# Designing a minibinder against a bacterial isochorismatase family protein

The target is a bacterial isochorismatase family protein.

Target sequence: MSAPANFNGQLPVIDPNDAVMLLIDHQSGLFQTVNDMPMTALRRHAGALASIATLAGIPVITTASVPQGPNGPLIPEIHANAPHAKYVARRGEINAWHNPEFVKAVEETGRRP

Starting binder: DRRYYIIATLVGRARIDGRERPAPVVRIRRRDSPDSIDPSVVVSVSLDDDNILTLRAYQDGRRYIYRYRFRN

Modelled complex:
């Protein structure tokens, strides 16, 4: 039985009011390329992340890599389970952090009136 | 800007041969810290009624559990 890998005398604390969840490239066609997990487990895993953000009040930003091609669209569970999620379209950047709209959306979660 | 990022992506990498292969990777890091504890391949996540976030992951063929407390 392994102990939690991140235990150091107490559990680390996350403040959900000071967090953002970034769900990157959870796309139906990309899920089909994962050999180590069945599709149902992958969808359940991604849906759980979205649900946790909703339960904890964490802002969600989603993005996708070339969703019009073989990668396919984002799985529907994400926005269904996190209706507050903000989708950011990219312009073909492989690395989402290279897209200025994605960076701006992440930064804006920290700028509240 | 938020101080914590919960980053989930569908990209993993085989270290030895340098090939990327898709895998459900979750990282939790502070924005201002280079030192984050990053599970590589996360097979499940859960949040319980005590606000304990649990991530179950694989790294280097071994199973790991990561736990965090969400502040009230």
């Amino acid at each position: 039985m392994s102990a939690p890998a991140n235990f150091n005398g107490q559990l680390p604390v996350i403040d959900p009011n000071d967090a953002v969840m970034l769900l990157i490239d959870h796309q139906s066609g990309l899920f089909q390329t994962v050999n180590d997990m069945p599709m149902t487990a992958l969808r359940r895993h991604a849906g759980a992340l979205a649900s946790i953000a909703t339960l904890a009040g964490i802002p969600v930003i989603t993005t996708a890599s070339v969703p019009q091609g073989p990668n396919g669209p984002l799985i529907p569970e994400i926005h269904a389970n996190a209706p507050h999620a903000k989708y950011v379209a990219r312009r073909g950047e492989i690395n989402a952090w290279h897209n200025p709209e994605f960076v701006k959306a992440v930064e804006e979660t920290g700028r509240r009136p | 800007d938020r101080r914590y990022y919960i980053i989930a992506t569908l990209v993993g990498r085989a270290r030895i041969d340098g090939r990327e292969r898709p895998a459900p990777v979750v990282r939790i890091r502070r924005r201002d810290s280079p030192d984050s504890i990053d599970p590589s391949v996360v097979v499940s996540v859960s949040l319980d009624d005590d606000n304990i976030l649990t991530l179950r992951a694989y790294q280097d063929g071994r199973r790991y559990i990561y736990r965090y407390r969400f502040r009230n």

Every structure and outcome here is a computed prediction, and no affinity has been measured.

## The binder's strands

The first mutant is I6M. In strand 1 of the binder, I6 packs on the target's M21 and makes backbone hydrogen bonds with its V20 and L22. With I6M installed, the design is predicted to be an inferior binder. The pose shifts, those bonds disappear, and methionine contacts the target's V20 and P113 instead. A long, flexible side chain probably holds this strand in place less well than a β-branched one.

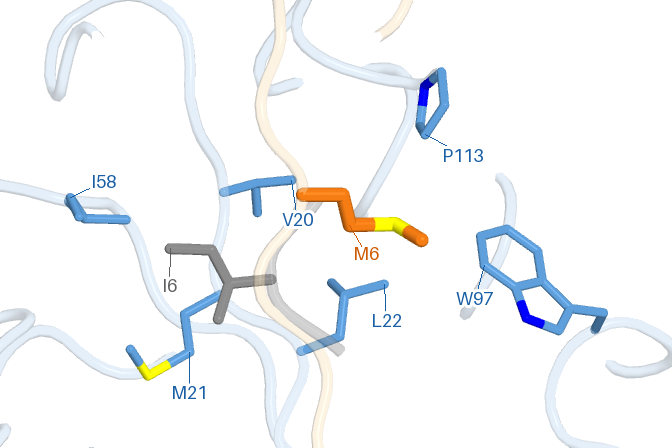
I6M near the target's V20, M21, L22 and P113, with the old side chain gray, the new one orange and target residues blue. Only one of the repeated predictions is pictured each time, with dashes for its possible hydrogen bonds; only those that persist from model to model count as bonds in the text.

Y64F alters a strand 7 tyrosine that rests against the target's A5. Predicted binding is preserved. Phenylalanine keeps the contact, suggesting that the hydroxyl adds little.

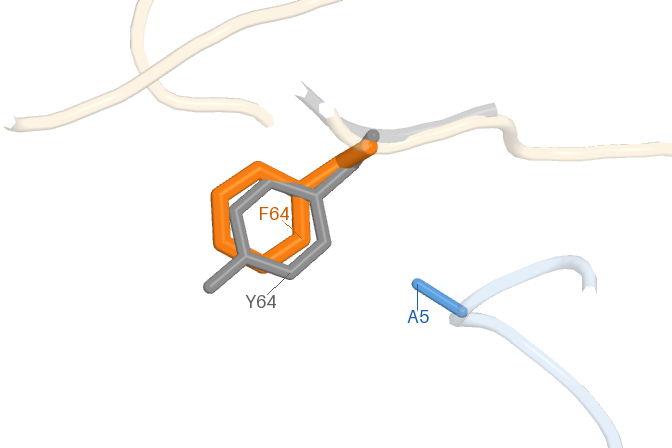
Y64F beside the target's A5.

V26L enlarges a strand 4 valine that only grazes the target's H45 and L49. Edited this way, the binder is expected to bind less strongly. Leucine merely brushes L49, while the binder's P24 and I37 lose the target's M37 and N6, respectively. The extra bulk may disturb neighboring packing.

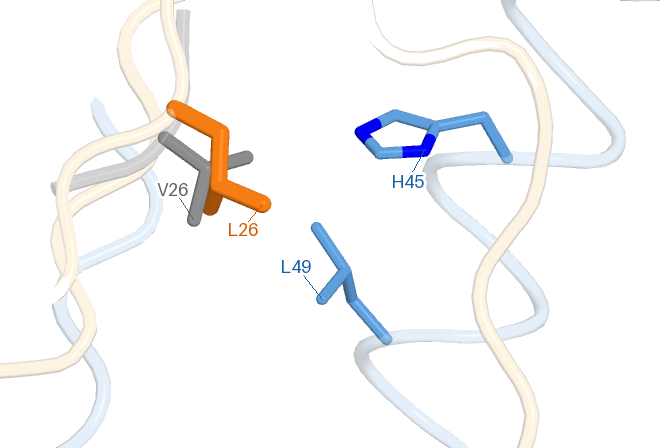
V26L with the target's H45 and L49.

R69M changes a strand 7 residue whose backbone hydrogen-bonds to the target's P12 and I14. This mutant should come out level with the parent sequence, the best design so far. Methionine keeps both bonds and takes over a contact with the target's L11 from the binder's R67. The backbone seems to do the main work here.

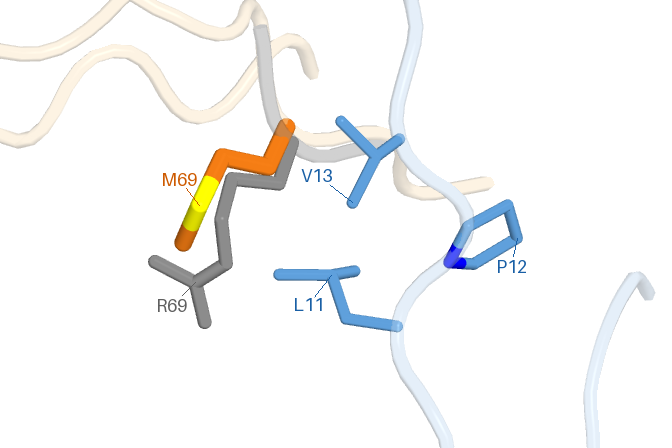
R69M alongside the target's L11, P12 and V13.

## The chain ends and the hydrophobic contacts

R71L sits in the binder's C-terminal loop. The arginine packs on the target's V13 and D15, forms a salt bridge with D15 and pairs its backbone with I14. In the model, association with the target deteriorates. Leucine keeps the packing and backbone bond but cannot form the salt bridge. A bulky, greasy group may be a poor neighbor for the charged aspartate.

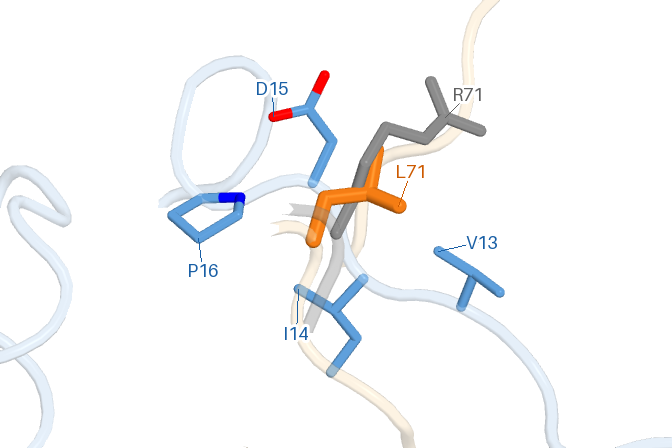
R71L with the target's V13, I14, D15 and P16.

L10M, P22G and R69H arrive together. The binder's L10, in strand 1, touches the target's L30, F31 and V34. Its loop residue P22 rests on T33, and R69 makes the backbone bonds just described. The combination is predicted to make a poorer binder. Methionine loses V34 and glycine loses T33, while histidine keeps the backbone bonds. Thinner hydrophobic packing could be responsible, but no single mutation can be blamed.

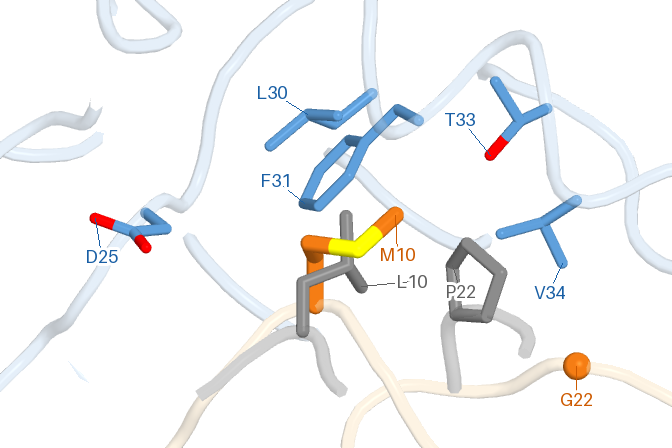
L10M and P22G near the target's L30, F31, T33 and V34.

D1G, R2P and G12P all fall in binder loops. D1 hardly reaches the target's G110, R2 lies near the like-charged R112, and G12 has no lasting target contact. Computed binding is greatly improved, and this mutant becomes the parent sequence.

G1 now makes a backbone hydrogen bond with the target's E107, and P2 packs on its A19, V20 and T109, while P12 still has no steady partner. The binder's R3 and L10 also gain hydrogen bonds, to the target's D18 and I24 respectively. Trading charge repulsion for compact packing plausibly helps, though the credit belongs to the three mutations as a group.

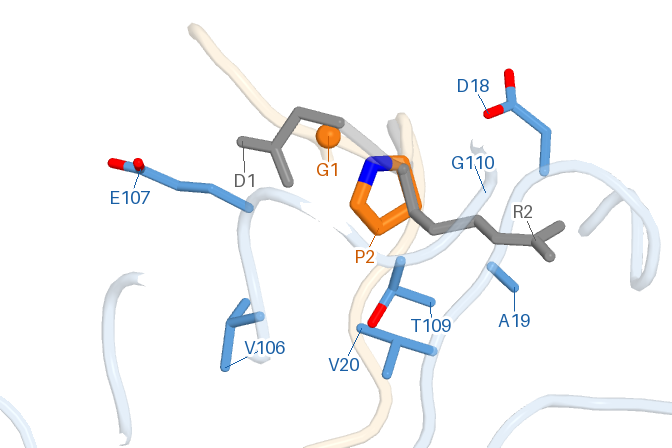
R2P and D1G with the target's A19, V20, E107, T109 and G110.

## Along the paired strands and their edges

S44A changes a strand 5 serine that makes only glancing contact with the target's H45. The edited binder is expected to bind just as strongly. Alanine is equally peripheral, so the hydroxyl appears dispensable.

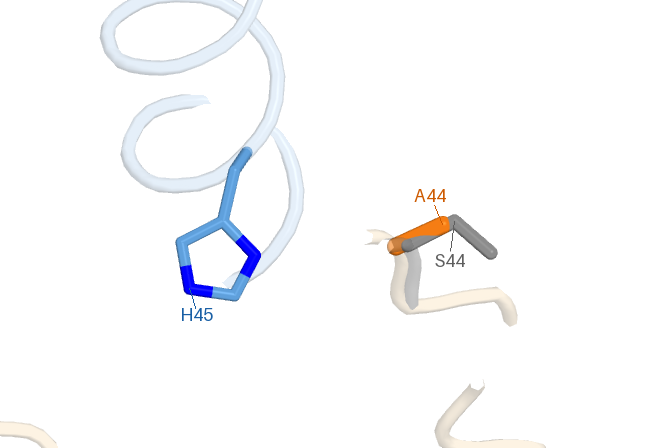
S44A next to the target's H45.

Y5F trims a strand 1 tyrosine lying against the target's V20 and V106. The prediction puts it level with the parent sequence. Phenylalanine keeps V20 but loses V106, and the binder's P2 loses T109. The ring alone seems sufficient on this hydrophobic surface.

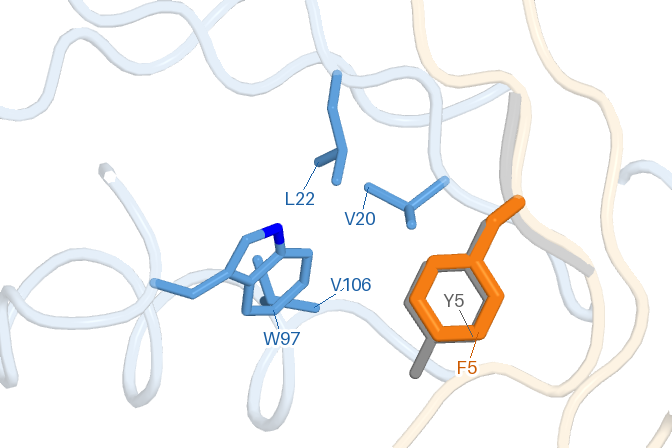
Y5F among the target's V20, L22, W97 and V106.

The next mutant combines A8K, R67Q and R71Y. The binder's A8 pairs its backbone with the target's L22 and I24. R67 packs on the target's P4 and L11 and hydrogen-bonds to N6, while R71 holds V13, I14 and D15. Modelled association deteriorates sharply. No reliable pose emerges, so new contacts cannot be read. A long, charged lysine may not fit where alanine sat, but the other mutations could also be responsible.

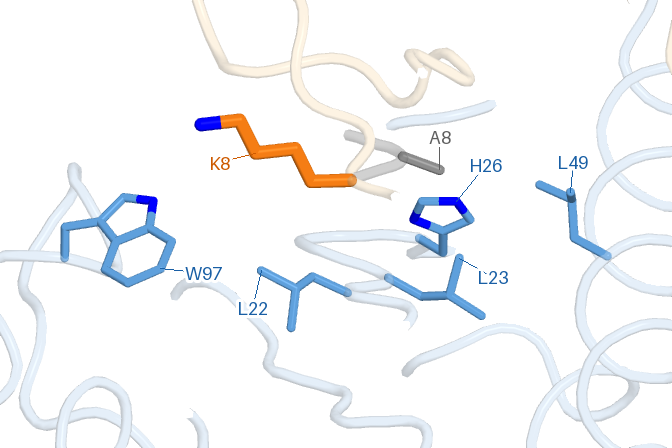
A8K with the target's L22, L23, H26, L49 and W97.

G1S replaces the N-terminal glycine, whose backbone bonds to the target's E107. With G1S installed, the design is predicted to be an equivalent binder. Serine loses the bond and only skims the target's D18, E107 and G110, so that bond is apparently not essential.

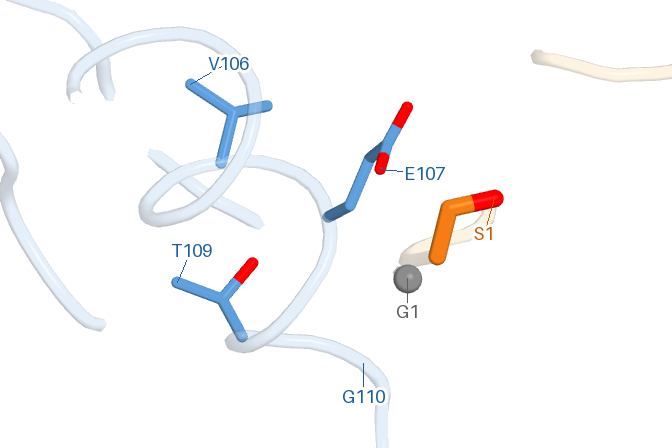
G1S near the target's V106, E107, T109 and G110.

T9Y puts an aromatic ring in strand 1, where threonine leans on the target's I24. Predicted binding is impaired. Tyrosine still touches I24, but the binder's neighboring L10 loses its backbone bond to that residue. The larger side chain may pry the end of the strand away.

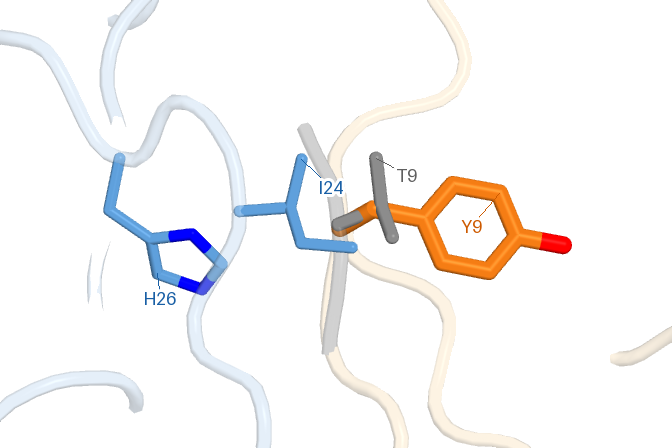
T9Y beside the target's I24 and H26.

R3F, L10Q and V45Y are tried as a set. The binder's R3 hydrogen-bonds to the target's D18, and L10 covers L30 and F31. V45, in strand 5, sits on the target's helical A48, L49 and I52. This mutant is expected to bind far less strongly.

F3 trades its hydrogen bonds for packing on the target's D18, A19, V20 and R111, and Q10 loses F31. Y45 leaves A48 and I52 for H45 and A46, keeps L49 and hydrogen-bonds to H26. The binder's G1 and P2 lose contacts too. Several regions change at once, so the cause cannot be pinned on one.

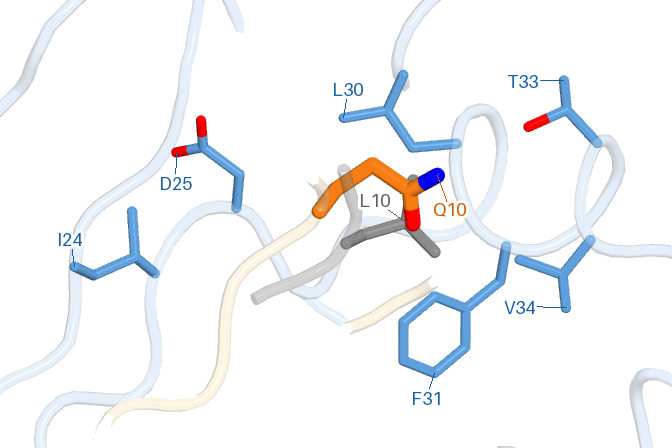
L10Q with the target's I24, L30, F31 and V34.

R71A cuts back the arginine that packs on the target's V13 and forms a salt bridge with D15. It should come out level with the parent sequence. Alanine retains only the backbone bond to the target's I14, while contacts rearrange elsewhere. The salt bridge therefore looks optional. Leucine's earlier setback more likely reflects its own shape or greasiness, although it was tried in a different parent sequence.

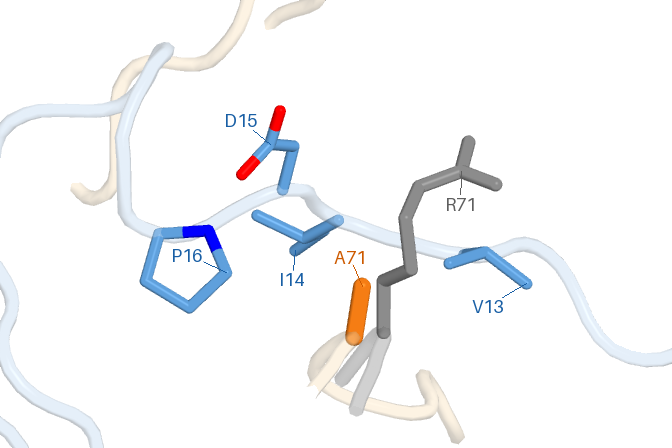
R71A alongside the target's V13, I14, D15 and P16.

I6V shortens the isoleucine that touches the target's M21 and pairs with V20 and L22. In the model, association holds. Valine keeps all these contacts, which fits the idea that β-branching suits this position.

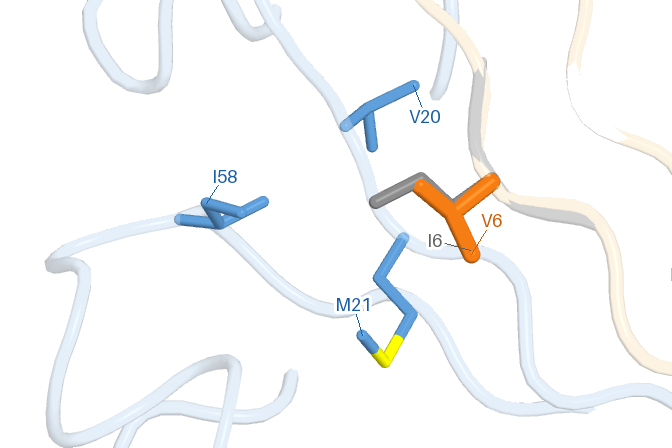
I6V with the target's V20, M21 and I58.

I6L, R21L and R67I come as a group. The binder's I6 pairs and packs as before, R21 in strand 3 forms a salt bridge with the target's D36, and R67 contacts P4, N6 and L11. The result is predicted to be a much inferior binder. L6 and I67 keep their predecessors' contacts, but L21 loses the salt bridge, and the N-terminus loses the target's E107 and T109. Those contacts have each vanished harmlessly in other mutants, so they do not readily explain so large a drop.

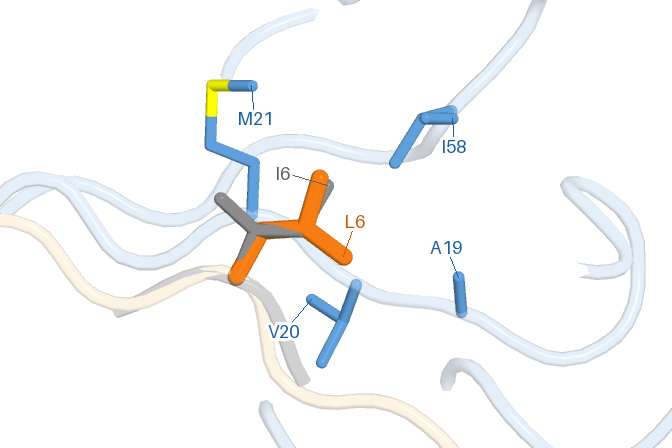
I6L near the target's A19, V20, M21 and I58.

## The surface around the target's F31 and L42

L10Q now appears alone, replacing the leucine that covers the target's L30 and F31. Computed binding is impaired. Glutamine keeps F31 and the backbone bond to the target's I24 but loses L30. A new hydrogen bond from the binder's A8 to the target's H26 does not compensate. A polar amide probably suits this oily patch poorly.

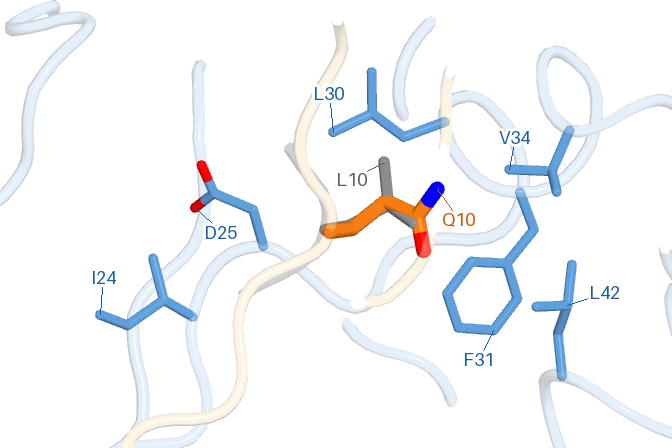
L10Q among the target's I24, L30, F31, V34 and L42.

P24I changes a strand 4 proline resting on the target's M37 and L42. With this mutation, the binder is expected to bind more strongly, and it becomes the parent sequence. Isoleucine gives up M37, keeps L42 and reaches the target's H26, H45 and A46. The binder's L10 adds contacts with H26 and L42, and its A8 hydrogen-bonds to H26. A larger, strand-friendly hydrophobic residue likely fills this space better than proline.

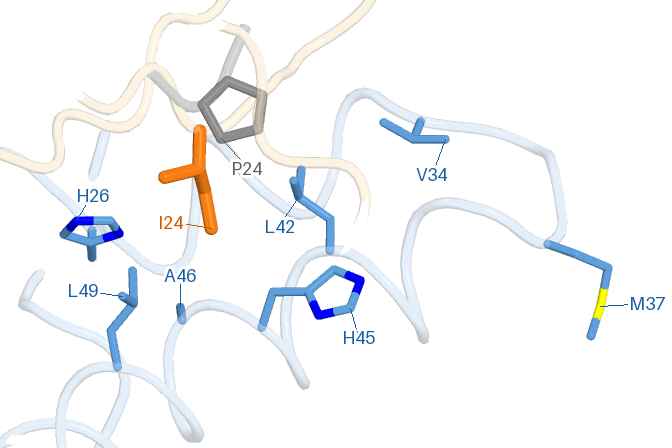
P24I with the target's H26, M37, L42, H45 and A46.

## What the predictions favor

The best design carries D1G, R2P, G12P and P24I. It has a confidently modelled interface and is predicted to bind far better than the starting binder.

Final binder: GPRYYIIATLVPRARIDGRERPAIVVRIRRRDSPDSIDPSVVVSVSLDDDNILTLRAYQDGRRYIYRYRFRN

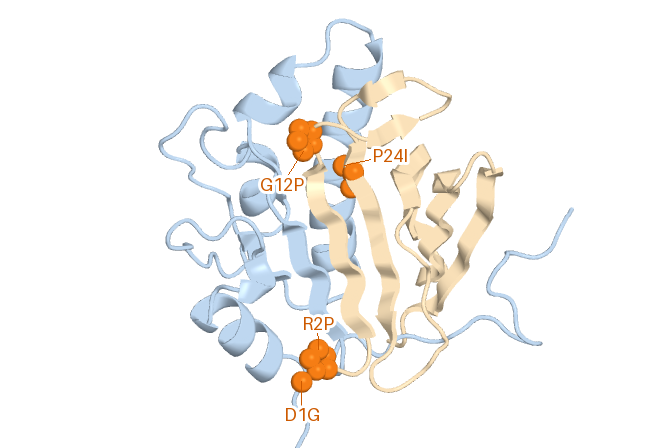
The final complex, with the target pale blue, the binder pale orange and side chains that differ from the start as orange spheres.

The predictions favor a binder anchored by backbone pairing. Binder positions 4, 6, 8 and 10 run along the target's D18 to I24, while positions 65, 67, 69 and 71 follow its N-terminal stretch from A5 to I14.

In the binder's first strand, they favor an aromatic ring at 5, isoleucine or valine at 6, and compact residues at 8 and 9, though the evidence for 8 is indirect. Leucine at 10 and isoleucine at 24 supply hydrophobic packing around the target's H26, L30, F31 and L42. Binder positions 45, 47 and 53 keep aliphatic side chains against the target's I52. G1, P2 and P12 are favored as a set, while positions 1, 44, 64, 69 and 71 tolerate some change.

The predictions argue against methionine at binder position 6, tyrosine at 9, glutamine at 10, and leucine at 26 or 71. Preserving the strand pairing and fitting the hydrophobic surface appear to matter more than keeping any one salt bridge.